Q: The target is a glutaredoxin from Litoreibacter: MSDEIEEYLDNIFSEHRVVLFMNGAVQSPSDAESMMGRDVIAALKIDFHPVDLSRDPRLLAAVQKRSGWEKVAQLFIDGQFICDSYNLTPALKSKQFDKLLKSKKVPFDEAVADQFRAMNS

The starting binder is a nanobody: QVQLQESGGGLVQAGGSLRLSCAASAAASEPLLMGWYRQAPGKERAAAAAANIDGTTYAADSVKGRFTISRDNAKNTVYLQMNSLKPEDTAVYYCAAHFLDEGPSRYWGQGTQVTVSS

Backbone model:
Amino acid sequence: MSDEIEEYLDNIFSEHRVVLFMNGAVQSPSDAESMMGRDVIAALKIDFHPVDLSRDPRLLAAVQKRSGWEKVAQLFIDGQFICDSYNLTPALKSKQFDKLLKSKKVPFDEAVADQFRAMNS
Amino acid sequence: QVQLQESGGGLVQAGGSLRLSCAASAAASEPLLMGWYRQAPGKERAAAAAANIDGTTYAADSVKGRFTISRDNAKNTVYLQMNSLKPEDTAVYYCAAHFLDEGPSRYWGQGTQVTVSS
Repeated sequence: MSDEIEEYLDNIFSEHRVVLFMNGAVQSPSDAESMMGRDVIAALKIDFHPVDLSRDPRLLAAVQKRSGWEKVAQLFIDGQFICDSYNLTPALKSKQFDKLLKSKKVPFDEAVADQFRAMNS
Repeated sequence: QVQLQESGGGLVQAGGSLRLSCAASAAASEPLLMGWYRQAPGKERAAAAAANIDGTTYAADSVKGRFTISRDNAKNTVYLQMNSLKPEDTAVYYCAAHFLDEGPSRYWGQGTQVTVSS
């Protein structure tokens, strides 16, 4: 058991509404999945807090346990797992992500979301 | 309320095959993701395979090449074809559906037992 890892996650969620757990630093993601998650969320102008999972394997395990999901990057809003980076594309295409963000009053750039749908139609 | 109805579990010999199905009913929208999680005795529930609304899929490394997931959006139904089954695939398999409308909700089926004998 790692009480310090769970406490760290609790603090992160208490301080930040939107958290992206990824491999590598936000300026230099370590894999394509983390880069895609970062790029989509940043393009939508969502204010988010990145967390580098490569710093501690206990952190990856703890995040996977909370989400029940294996793949990274993982998006959390208000401490709840939303989806991984691959799910963002279908979520944008279906507008389910737009509806989620609006219902939670998370600001985002709707024009960019519309451009995304037009380019990927 | 959204209900998930699973079928297709059972007992099978190692090397055999099973096909699971799960239909979502009473949903106001199509789920973003439908799939299967499994829980072996004494283990945490973990994702086995899932299909996004656009047809793209995920499978855990432990089942890649053996399990194939497919989805019928018109019926809100997901299917898991399990081939080359191994004793370590023995678990309760839970259908799950993820919706992002009004915040993420993960709905679970009751679970179906899959037992693979040697």

Where is the site?

A: It spans target K65 to K71, the strand residues Q80 to D84, and helical residues from Y86 to K104. Numbering is sequential along each chain, not an antibody scheme. All structures and effects on binding here are computed, not measured.

Q: The starting design is the first parent. How does a candidate with E30P, D54N, Y58Q and G103R fare?

A: It underperforms in silico. The substitutions span all three binding loops, the CDRs, but neither design docks convincingly, so contacts offer no explanation.

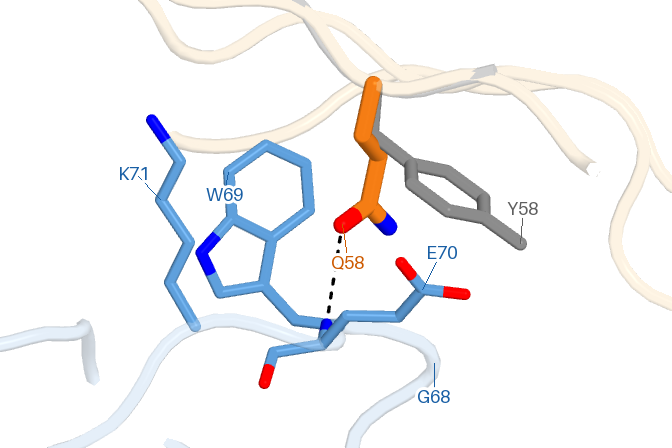
Y58Q near target W69, E70 and K71, with the old binder overlaid on the new pose (old side chain gray, new orange, target residues blue). Dashes in these pictures mark polar contacts in a single prediction; the text counts only contacts that most of the models share.

Q: What about L32T in CDR1 with D101Q in CDR3?

A: The pair is computed to be unfavorable. It removes a hydrophobic side chain and a charge, and the binder's placement remains uncertain.

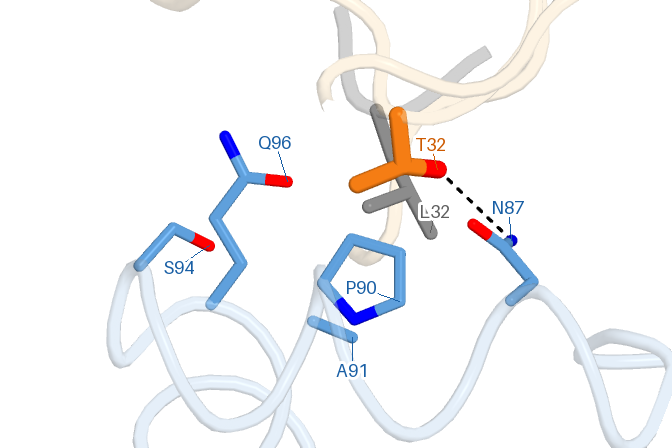
L32T near target N87, P90 and A91.

Q: And D54W and Y58I in CDR2, with F99I and E102D in CDR3?

A: This candidate underperforms in silico. The loops become more hydrophobic overall, but there is still no reliable pose to interpret.

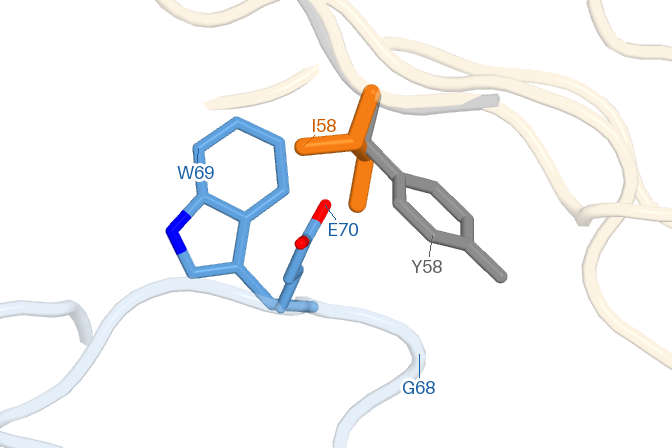
Y58I near target G68, W69 and E70, with the old binder overlaid on the new pose.

Q: What does T56R do in CDR2?

A: It outperforms the starting design in silico by a wide margin and becomes the parent. A credible pose appears, with binder R56 against target Y86. Arginine's long chain and flat, charged tip suit an aromatic ring, which may help settle the binder.

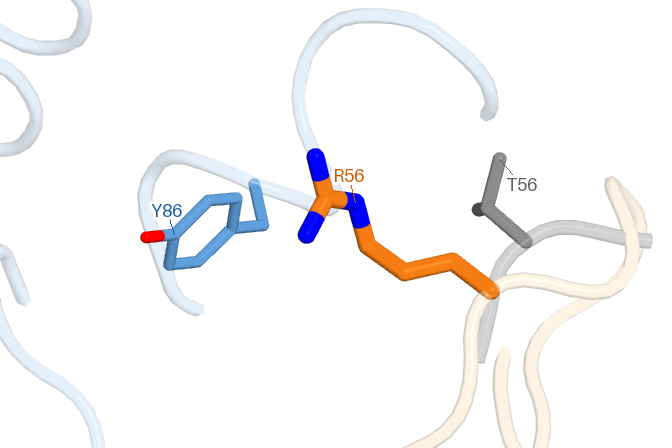
T56R beside target Y86.

Q: How about Y58E, also in CDR2?

A: It is computed to be strongly unfavorable. The tyrosine lies against target W69 and K71 and hydrogen-bonds to E70. Glutamate forms a salt bridge with K71 but gives up W69 and E70, while binder A47 also leaves W69 and L32 leaves target N87. The charge pair apparently cannot replace the ring.

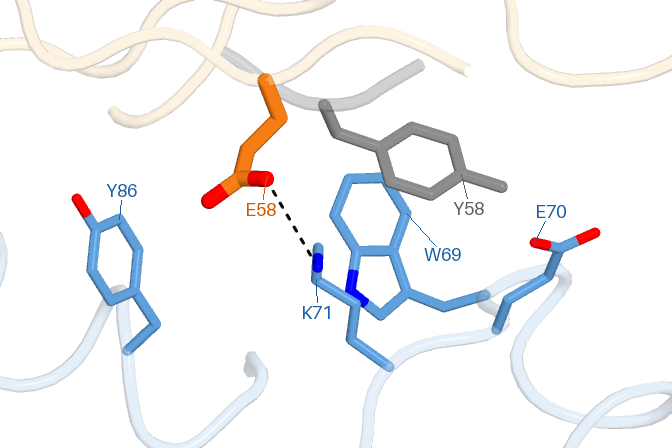
Y58E among target W69, E70, K71 and Y86.

Q: And A50L in the same loop?

A: The candidate badly underperforms in silico. Both side chains touch target W69, but with leucine, binder A47 loses that tryptophan and Y37 loses its hydrogen bond to the target G68 backbone. Binder D101 gains target K99, yet the added bulk probably pushes the framework away.

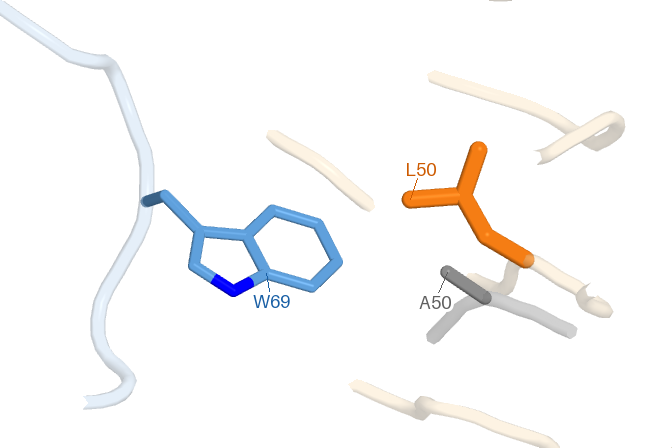
A50L against target W69.

Q: What happens with Y58R plus S105A in CDR3?

A: Together they are computed to be very unfavorable. Binder R58 trades target W69, E70 and K71 for Y86, and A105 sits closer against F81. Binder H98 reaches W69, but A47 and A50 lose it, and the Y37 hydrogen bond goes. This echoes Y58E, though the substitutions are not separated.

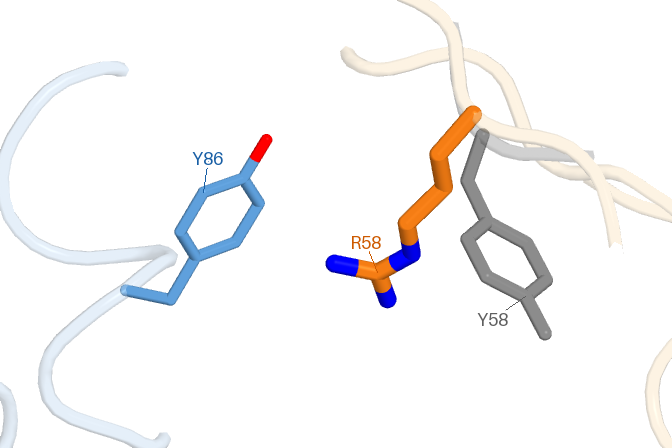
Y58R near target Y86, with the old binder overlaid on the new pose.

Q: How do L32V, R56Q, L100A and R106G fare together?

A: They underperform heavily in silico, leaving no dependable pose. In the parent, binder L32 contacts target N87, P90 and A91, R56 meets Y86, binder L100 covers I82, Q96 and F97, and R106 hydrogen-bonds to the S67 backbone. Every side chain shrinks, so none can be singled out.

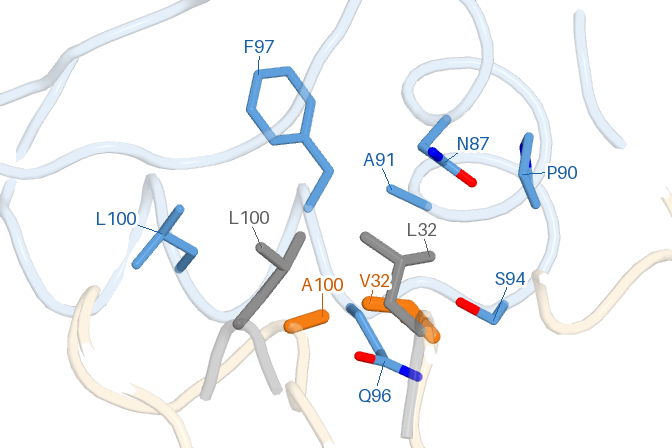
L100A and L32V near target P90, A91, Q96 and F97, with the candidate overlaid on the parent's pose.

Q: What about R56K with R106Y in CDR3?

A: That is computed to be unfavorable. Lysine holds no steady contact where arginine meets target Y86, and tyrosine only grazes F81 instead of bonding to the S67 backbone. Binder D54 gains a salt bridge to target K93. Positive charge alone seems insufficient for the Y86 contact.

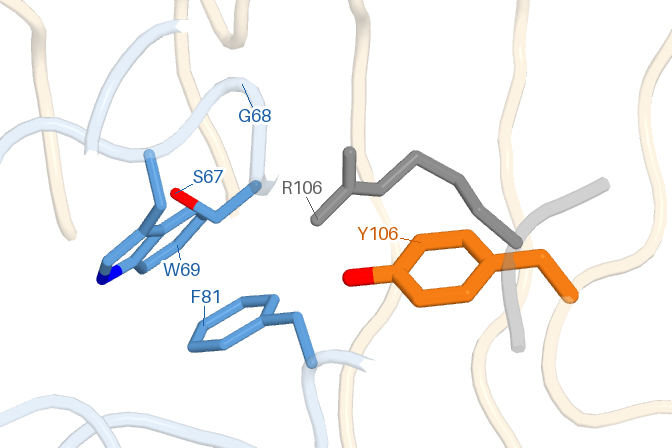
R106Y near target S67, W69 and F81.

Q: And L100R with D101S, both in CDR3?

A: In silico, the candidate underperforms severely, and its docking becomes uncertain. The parent's D101 only brushes target Q96 and K99, so the likelier cause is putting a charge where leucine covers hydrophobic I82 and F97.

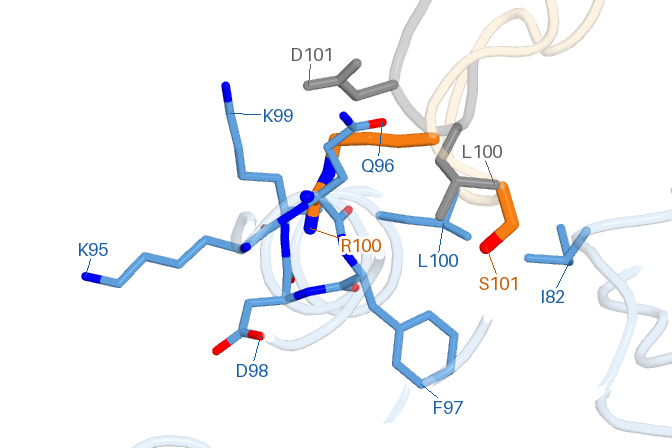
L100R and D101S near target I82, Q96, F97 and K99, with the candidate overlaid on the parent's pose.

Q: What comes of D54L in CDR2 with H98V in CDR3?

A: The result is computed to be sharply unfavorable. Binder residue 54 touches target P90 either way. H98 rests on target F81 and hydrogen-bonds to the I82 backbone, whereas valine, with no polar group, merely skims Q96. Binder D101 moves closer to Q96 and K99, but the Y37 bond and L32's contact with N87 disappear.

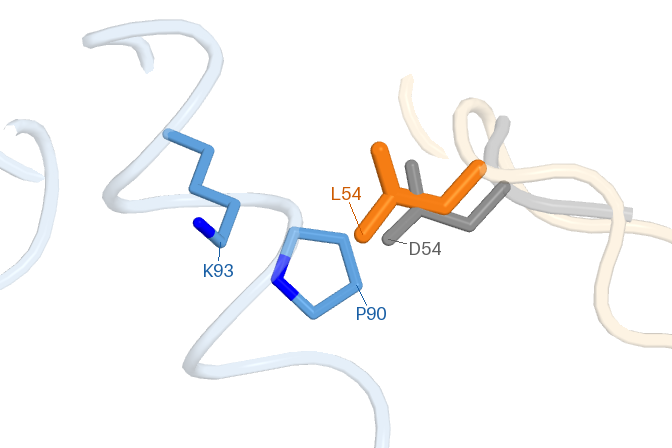
D54L near target P90 and K93.

Q: How about N52F, R56Y, Y58H and H98Y?

A: They greatly underperform in silico, with no trustworthy pose. These aromatic replacements disturb binder N52's hydrogen bond to target N87 along with the residues facing Y86, W69 and I82, so the cause is unresolved.

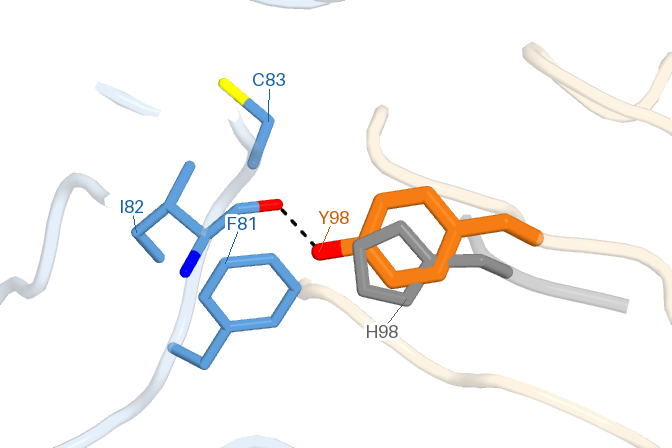
H98Y near target F81, I82 and C83.

Q: And H98N alone?

A: It is computed to be highly unfavorable. Asparagine loses the bond to target I82 and only brushes S67 and F81. The binder shifts, with N52 reaching target W69, D54 bonding to N87 and R56 pairing with D84, while E30 leaves Q96 and L32 leaves P90 and A91. Histidine probably matters for both its ring and its hydrogen-bond geometry.

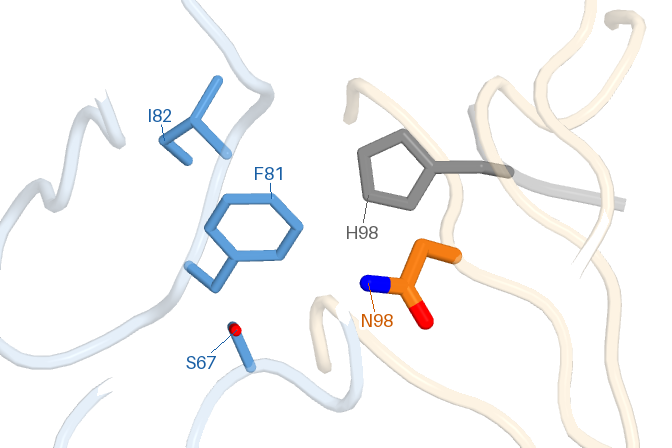
H98N near target S67, F81 and I82.

Q: What do R56P and Y58S do?

A: The candidate falls far short of the parent in silico, without a convincing pose. Short side chains presumably cannot reach target Y86 and W69, and proline may also distort CDR2.

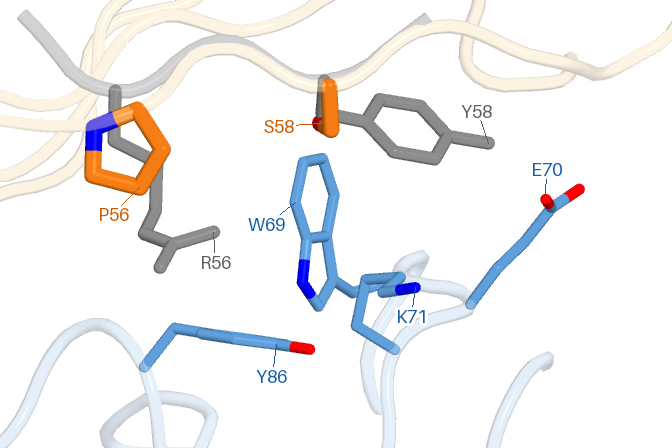
Y58S and R56P near target W69, K71 and Y86, with the candidate overlaid on the parent's pose.

Q: How does D54L fare with S105I?

A: This pair outperforms in silico and is the new parent. Binder L54 stays on target P90, a natural nonpolar partner, while I105 gives up serine's faint touch on F81. Binder N52 gains P90 and D101 packs against Q96, though L32 loses N87. Neither substitution is isolated, but the result suggests H98V drove the earlier setback with D54L.

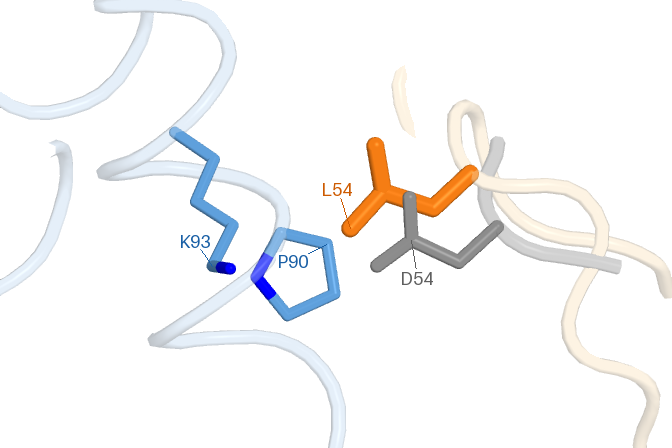
D54L beside target P90 and K93.

Q: And L32I, I53L, F99Q and G103E, across the three CDRs?

A: They are computed to be favorable and are kept. Binder I32 retains target A91 but drops C83 and P90, while L53, like isoleucine, stays on P90. Binder Q99 grazes Q96 where phenylalanine has no steady partner, and E103 hydrogen-bonds to Q80, which glycine hardly reaches. Binder L54 gains target T89, and binder L100 gains F97 and a backbone bond to Q96, as D101 loosens there. The new hydrogen bonds may help, but credit is shared.

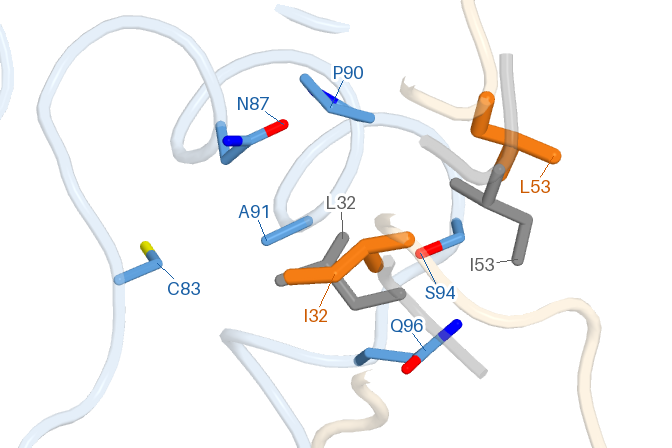
L32I and I53L near target C83, P90 and A91.

Q: Which design is best overall?

A: That last candidate, which carries L32I, I53L, D54L, T56R, F99Q, G103E and S105I and far outperforms the start in silico, with a confidently predicted interface: QVQLQESGGGLVQAGGSLRLSCAASAAASEPILMGWYRQAPGKERAAAAAANLLGRTYAADSVKGRFTISRDNAKNTVYLQMNSLKPEDTAVYYCAAHQLDEEPIRYWGQGTQVTVSS

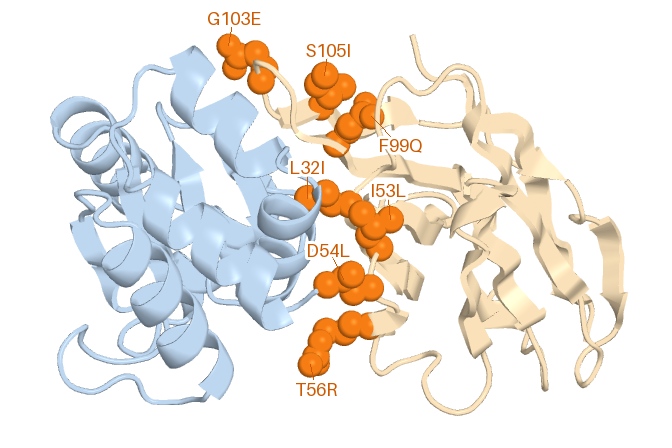
The final complex, target pale blue and binder pale orange, with side chains that differ from the start as orange spheres.

Q: What does this target want from a binder?

A: The predictions favor arginine at binder position 56 against target Y86, and tyrosine at 58 with a small alanine at 50 around target W69. They favor histidine at binder 98, bonding to the I82 backbone, and leucine at binder 100 over I82 and F97. With less direct evidence, they support nonpolar side chains at binder 32, 53 and 54 along target T89 to A91. Polar contacts complete the modelled interface, including binder Y37, N52, E103 and R106 with target G68, N87, Q80 and S67, and salt bridges from binder E44 and D101 to target K65 and K99. The predictions discourage bulk at binder 50, charge at 58 or 100, replacing R56 or H98, and trading aromatic packing for a salt bridge.